Binding a Micromonospora DUF6817 domain

The starting design is a 75-residue, three-helix minibinder that lays its second and third helices against a DUF6817 domain-containing protein from Micromonospora, with its N-terminal tail along a target loop. All structures and binding outcomes here are computed, not measured.

Target: MGSLTRPSATRSTEAAAARLRRVHDRLAELECGVDAQLAGLAHAVYGTDGFDVTLLDRNDRATLRNLIGDDAEALVYLYGACDRRRTWRELATTGEIVDRFTDQTWHLSPGQMRPFVDLSIVNELDVIEQDPSTVDKYGEYFRSLFAAWAPIASPQVSSEVQRLLG

Starting design: VRFALSPESLEKFREASAKAKSRVDRIAVFFKFFFRAARERDDDDDDDDDDDDDDDIEELIEFFREKFRELMARR

Folding the sequences together gives this model.
Amino acid sequence: MGSLTRPSATRSTEAAAARLRRVHDRLAELECGVDAQLAGLAHAVYGTDGFDVTLLDRNDRATLRNLIGDDAEALVYLYGACDRRRTWRELATTGEIVDRFTDQTWHLSPGQMRPFVDLSIVNELDVIEQDPSTVDKYGEYFRSLFAAWAPIASPQVSSEVQRLLG
Amino acid sequence: VRFALSPESLEKFREASAKAKSRVDRIAVFFKFFFRAARERDDDDDDDDDDDDDDDIEELIEFFREKFRELMARR
Repeated sequence: MGSLTRPSATRSTEAAAARLRRVHDRLAELECGVDAQLAGLAHAVYGTDGFDVTLLDRNDRATLRNLIGDDAEALVYLYGACDRRRTWRELATTGEIVDRFTDQTWHLSPGQMRPFVDLSIVNELDVIEQDPSTVDKYGEYFRSLFAAWAPIASPQVSSEVQRLLG
Repeated sequence: VRFALSPESLEKFREASAKAKSRVDRIAVFFKFFFRAARERDDDDDDDDDDDDDDDIEELIEFFREKFRELMARR
């Protein structure tokens, strides 16, 4: 038996587009690399943990690779595949992502770790800016998490964490 | 619940993409299909509004086109 309801229509589309634009603009302002910025523009293509909107089947990676290149596509895939509950707290220690699509574990290269962390932080900081009550509920969790990620993140991204979360 | 482009929509994307003159134009076509599909999924109470309501999608596509053009040139 299928679902009886669907998400609200036009606001869902506008919210998704606005979020992609804000995340990209912030990554650019913070001088993150080209692949991180490309991934920011496309980060929802395979969906993300906790969101129900995808553009491509996770098994069709060739389409996005042909559009934005392998390195940027890998960031988009890793961000969408990331099982946050099983990954985020251990990431700074393990350098590994649990893939929620396949249940495999991927080890990120040093070149992948920084842009992945930068994208993840900037995306969450956008959530905090759009809904400051998030700090009341999750502020301690994010402060601890992003402190553990600080040696990996770009310096300007880490400074932005301190500005918004103190 | 996960959503992906239907096989029919993906085929239409591939046909339009083959006609595009550049990779940036193919990316623009890609996001056009993304936002159109998301709108159709979200909009169940259709009032038969004209296709001219796609102007907001076209503005969004132009933003993505410009940003991808800038970033791809920096490679």

Each variant is compared with the baseline, the best design so far.

Problem: Is F34I/K67R/L71A predicted to bind worse than the starting baseline?

Solution: Yes, far worse, with no reliable placement. In the baseline, Phe34 (helix 2) rests on target Val53 and Leu55, while Lys67 and Leu71 (helix 3) cover target His24, Val34, Gln37, Leu38 and Leu41. Shrinking two hydrophobic side chains may cost too much packing.

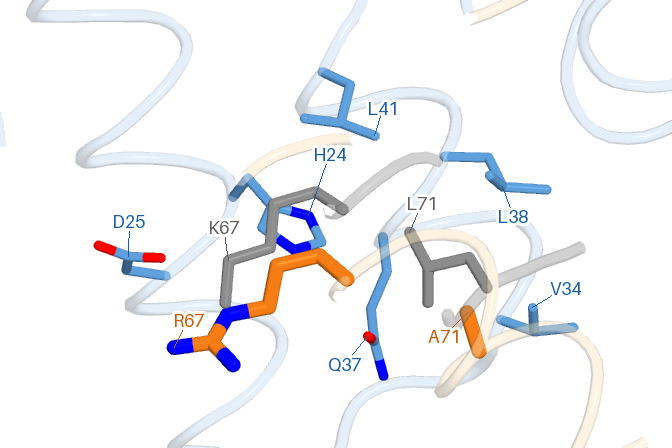
L71A and K67R near target His24, Val34 and Leu38, with old side chains gray, new ones orange and target residues blue. Dashes in these pictures mark polar contacts in a single prediction; some don't hold up in repeat predictions, and the text doesn't count them.

Problem: After F3T/L5H/F34H, how well is the binder expected to bind?

Solution: Less well. The tail loses Phe3's hydrogen bonds to target Thr54 and Leu5's contact with target Leu55. His34 keeps only Leu55. More polar residues seem ill suited to this largely hydrophobic loop.

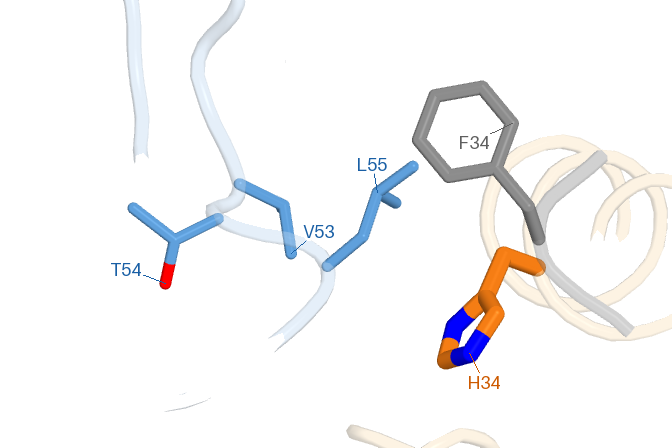
F34H beside target Val53, Thr54 and Leu55.

Problem: Is the modelled binding of R2P weaker or stronger than the baseline's?

Solution: Stronger, so R2P is kept. Tail residue Arg2 hydrogen-bonds to target Asp52 but lies near target Arg58 and Arg100. Proline instead packs against Thr54 and Arg58, probably relieving repulsion between positive charges.

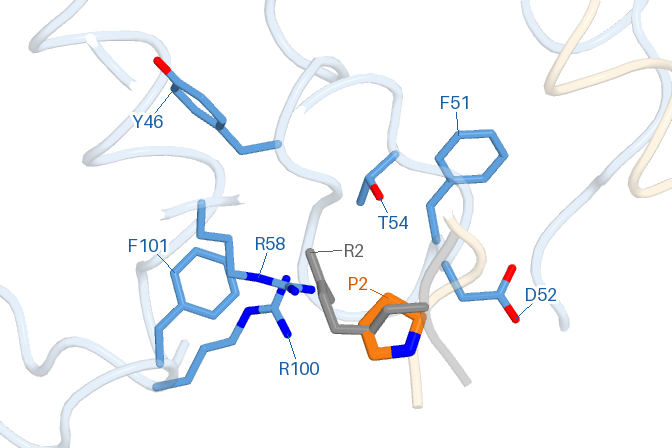
R2P near target Asp52, Thr54, Arg58 and Arg100.

Problem: Does F35L/D56N/L71W weaken predicted binding?

Solution: Yes, greatly, and no dependable pose emerges. Asn56 removes a helix 3 negative charge near target Glu14, but helix 2 loses the Phe35 ring against target Thr13, Ala17 and Leu20. Tryptophan may also crowd Leu71's site.

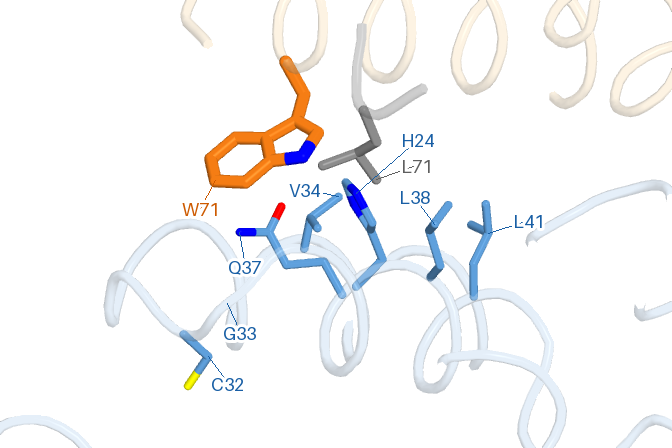
L71W near target Val34, Gln37 and Leu38.

Problem: How is the binder expected to fare after F31M/F33Q/F34R/F68W?

Solution: Far worse, without a convincing pose. The replaced helix 2 rings touch target Ala42, Ala44, Val45 and Leu55, and Phe68 (helix 3) touches target Leu38, Leu41 and Ile68. Polar groups at 33 and 34 plausibly disrupt this greasy surface, though no substitution is tested alone.

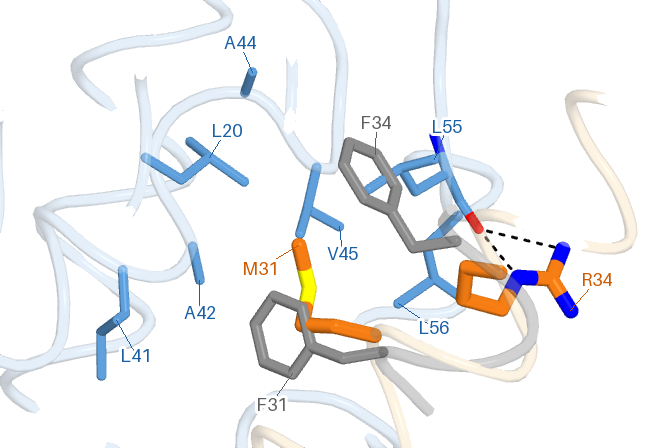
F34R and F31M near target Ala42, Ala44, Val45 and Leu55.

Problem: Is F13Y/F30L/R75K predicted to bind less or more tightly?

Solution: More tightly, making it the baseline. C-terminal Lys75 retains arginine's salt bridge to target Asp35 and hydrogen bond to the target Ile68 backbone, and adds packing on Val34 and Leu38. Tyr13 (helix 1) grazes the target, while Leu30 (helix 2) keeps target Leu55 and Leu56 but loses Val45 and Leu67. The credit cannot be divided.

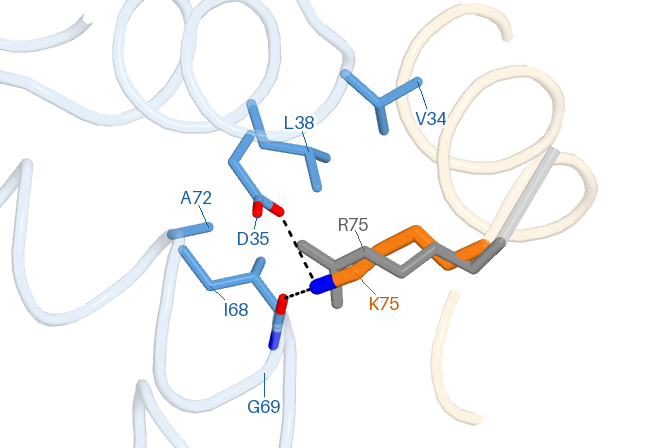
R75K beside target Val34, Asp35, Leu38 and Ile68.

Problem: Is S17L/R39Q a worse predicted binder than the baseline?

Solution: Yes. Position 17 (helix 1) makes no lasting target contact either way. Position 39 (helix 2) trades packing on target Ala9 for a backbone hydrogen bond to Thr13. The likelier cost lies in the tail, which loses contacts with target Val53, Thr54 and Leu55.

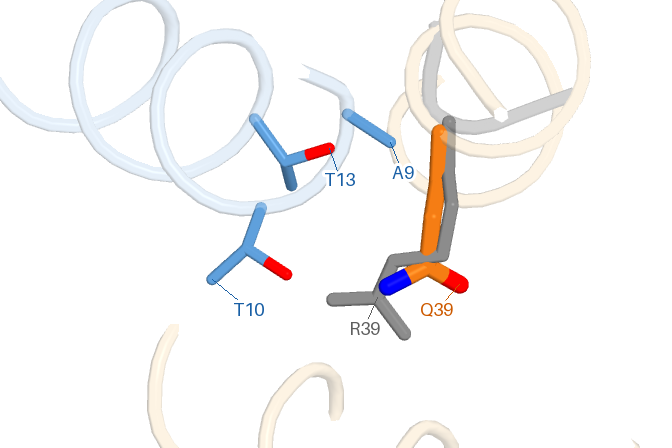
R39Q near target Ala9, Thr10 and Thr13.

Problem: What binding is expected after R39Y/F64V?

Solution: About the same, and the baseline stays. Tyr39 moves from target Ala9 onto Thr10, Thr13 and Glu14. On helix 3, Phe64 covers target Ala17, Leu20, Arg21 and Leu41, whereas valine only brushes Leu20. Gain and loss may cancel.

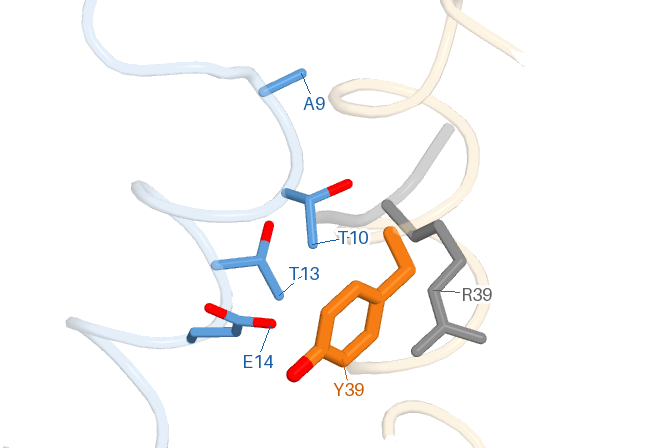
R39Y near target Ala9, Thr10, Thr13 and Glu14.

Problem: Does F34I/F35K/D53A lower or raise predicted affinity?

Solution: It lowers it sharply, leaving placement uncertain. Loop residue Asp53 has no stable target contact to lose, but Phe34 and Phe35 do. Lysine would bring charge against target Ala16, Ala17 and Leu20, probably a poor match.

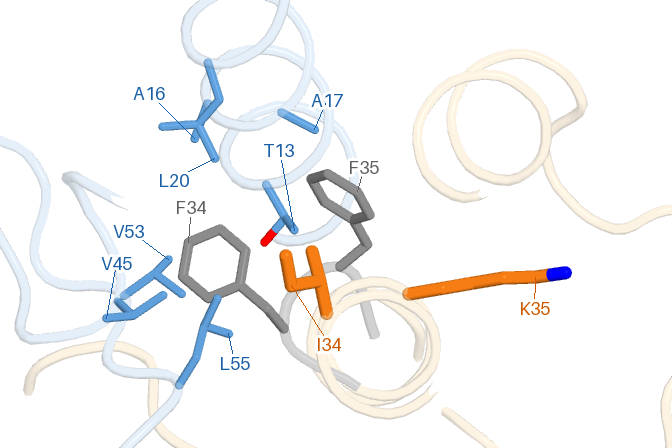
F34I and F35K near target Ala17, Leu20, Val45 and Leu55.

Problem: Is L30K/F34Y/R39M/R41Q predicted to bind worse?

Solution: Yes, much worse, with no trustworthy pose. These helix 2 substitutions replace Arg41, which hydrogen-bonds to target Ser12, and residues packing on target Ala9 and Val53. Lysine at 30 would face target Leu55 and Leu56, a plausible but unproven culprit.

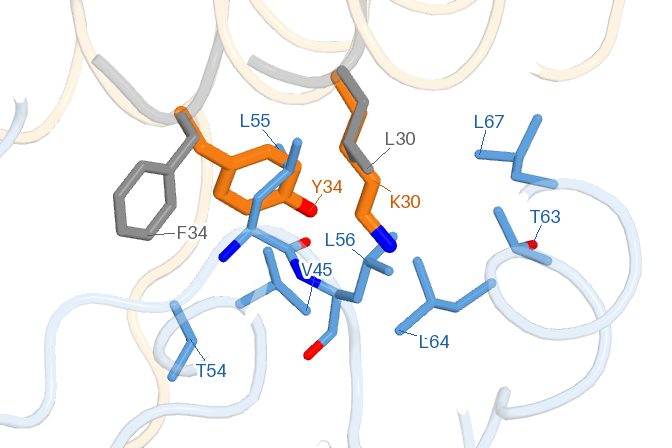
F34Y and L30K, overlaid on the baseline pose, near target Val45, Leu55 and Leu56.

Problem: After M72V/R74Y, how well should the binder bind?

Solution: Probably less well. Near the end of helix 3, Met72 reaches target Leu38 and Ile68, while the shorter valine just skims target Leu67. Tyr74 preserves arginine's contact with target Val34, so lost reach at 72 seems the likelier cause.

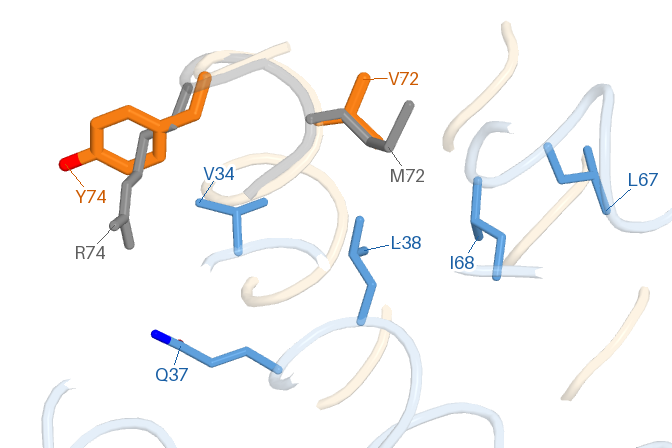
M72V and R74Y near target Val34, Leu38 and Ile68.

Problem: Is F3R/R41Y expected to bind less or more tightly?

Solution: About equally, so it is not kept. Arg3 loses packing on target Val53 but maintains the backbone hydrogen bonds to Asp52 and Thr54, which may matter more. Tyr41 still touches target Val53 but drops the bond to Ser12.

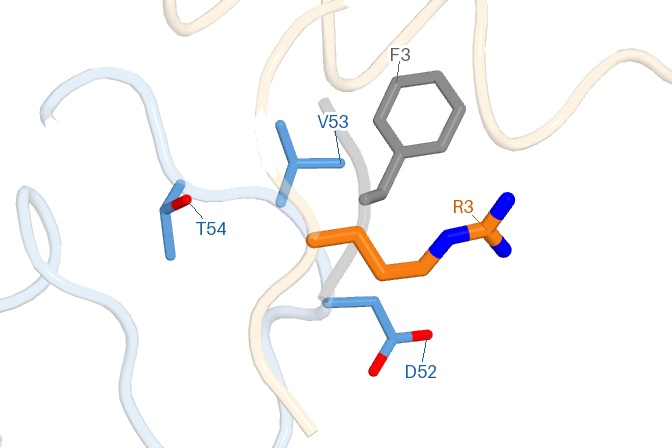
F3R along target Asp52, Val53 and Thr54.

Problem: Does F33D/D44G/F63W/F68Y worsen modelled binding?

Solution: Yes, severely, and no reliable pose is found. Asp33 would put charge beside target Leu55, a likely penalty. Helix 3 also carries larger rings where Phe63 meets target Arg21 and His24 and Phe68 meets target Leu38. Loop residue Asp44 has no persistent target contact.

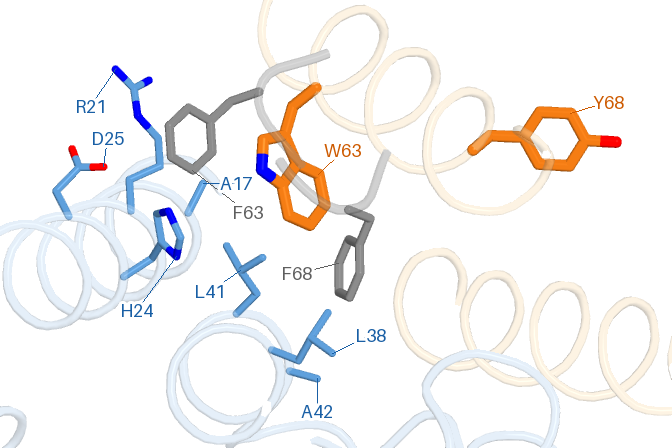
F68Y and F63W, overlaid on the baseline pose, near target Arg21, His24, Leu38 and Leu41.

Problem: What is the predicted effect of P2Y/R23L?

Solution: Far weaker binding. Leu23 (helix 2) touches target Leu67 as arginine does. Tyr2 presses on target Asp52, which proline only grazes, but binder Phe3 loses Val53 and its backbone bonds to Asp52 and Thr54. The bulky ring may displace the tail.

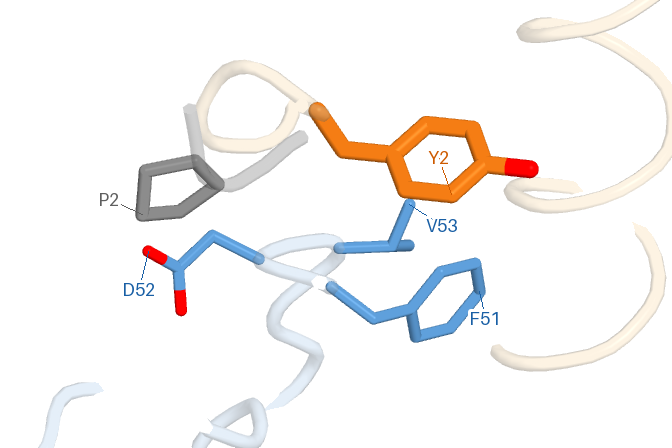
P2Y near target Phe51, Asp52 and Val53, with the baseline binder overlaid on the new pose.

Problem: Is V1G/I27F/F34Y/A38V computed to bind more weakly or more strongly?

Solution: More strongly, and all four carry forward. On helix 2, Phe27 shifts from target Leu67 to Leu41 and Ile68, and Val38 packs on target Ser12 and Ala16 where alanine makes only glancing contacts. Tyr34 retains target Ala44, Val53 and Leu55, and Gly1, like valine, brushes target Asp52. Larger side chains probably fill spare room. F34Y is evidently tolerated here, despite its presence in an earlier losing variant.

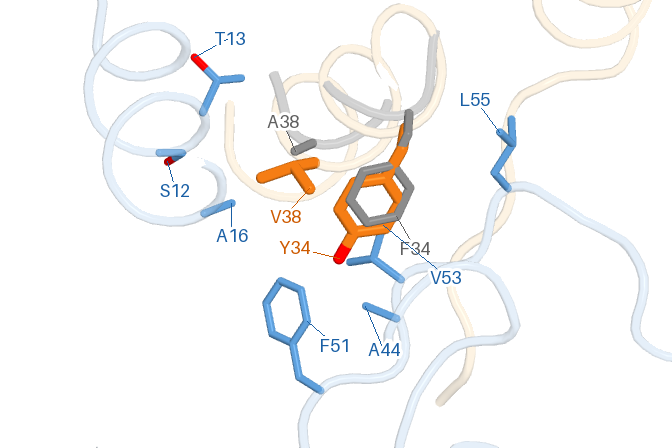
F34Y and A38V near target Ser12, Ala16, Ala44 and Leu55.

Problem: Is L30A/L71R a worse predicted binder than the baseline?

Solution: Yes, by far, with no credible pose. Alanine would likely fall short of target Val45, Leu55 and Leu56, while arginine would add charge beside target Val34 and Leu38. Either could be responsible.

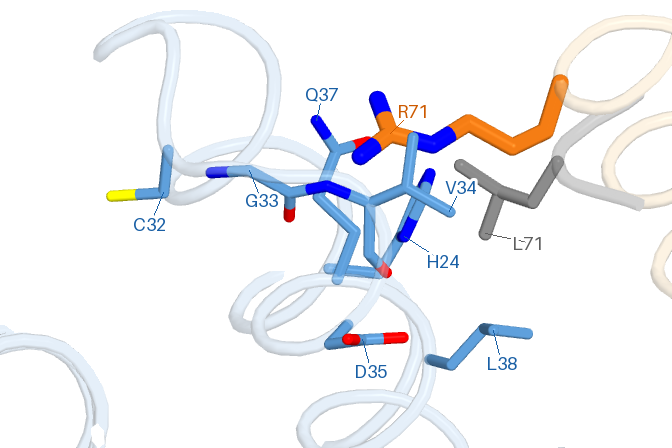
L71R, overlaid on the baseline pose, near target Val34, Gln37 and Leu38.

Problem: After A37L/F68Y, how well is the binder expected to bind?

Solution: Better, and both are kept. Leu37 (helix 2) packs on target Val53, which alanine hardly reaches. Tyr68 retains target Leu38, Leu67 and Ile68 and adds a hydrogen bond to the Leu67 backbone. Both may help, and the earlier setback involving F68Y probably owes more to its companions.

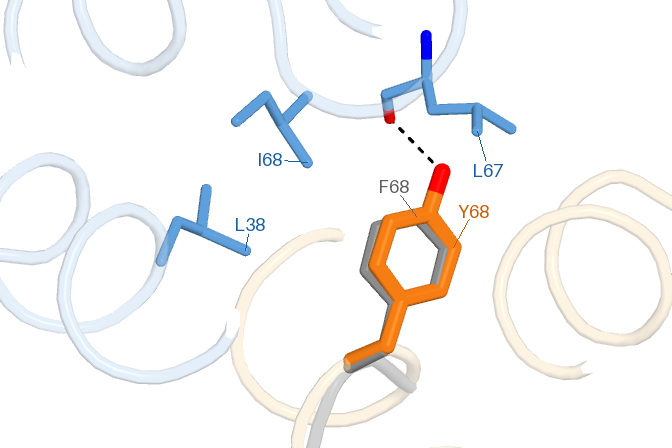
F68Y beside target Leu38, Leu67 and Ile68.

This design is the best overall, with a confidently modelled interface and far better predicted binding than the start.

Final design: GPFALSPESLEKYREASAKAKSRVDRFAVLFKFYFRLVRERDDDDDDDDDDDDDDDIEELIEFFREKYRELMARK

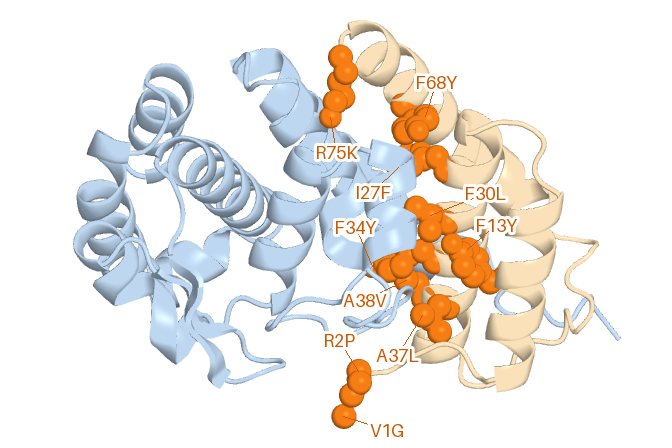
The final complex, target pale blue and binder pale orange, with side chains that differ from the start as orange spheres.

The predictions favor a broad hydrophobic face. On the binder's helix 2, that means aromatic rings at 27, 31, 34 and 35, leucine at 30 and 37, and valine at 38, covering target Ala16, Leu20, Leu41, Val53, Leu55 and Leu67. On helix 3, it means Leu71 and a long Met72 against target Leu38. Polar groups fit where they have partners: binder Tyr68 with the target Leu67 backbone, and binder Lys75 with target Asp35. The tail does best with proline at 2 and the backbone of residue 3 paired with target Asp52 and Thr54.

The predictions argue against dislodging that tail, placing positive charge near target Arg58 and Arg100, adding charge at binder positions 30, 33, 34, 35 or 71, and shortening 71 or 72. Only R2P is tested alone, so the other preferences are inferred from combinations.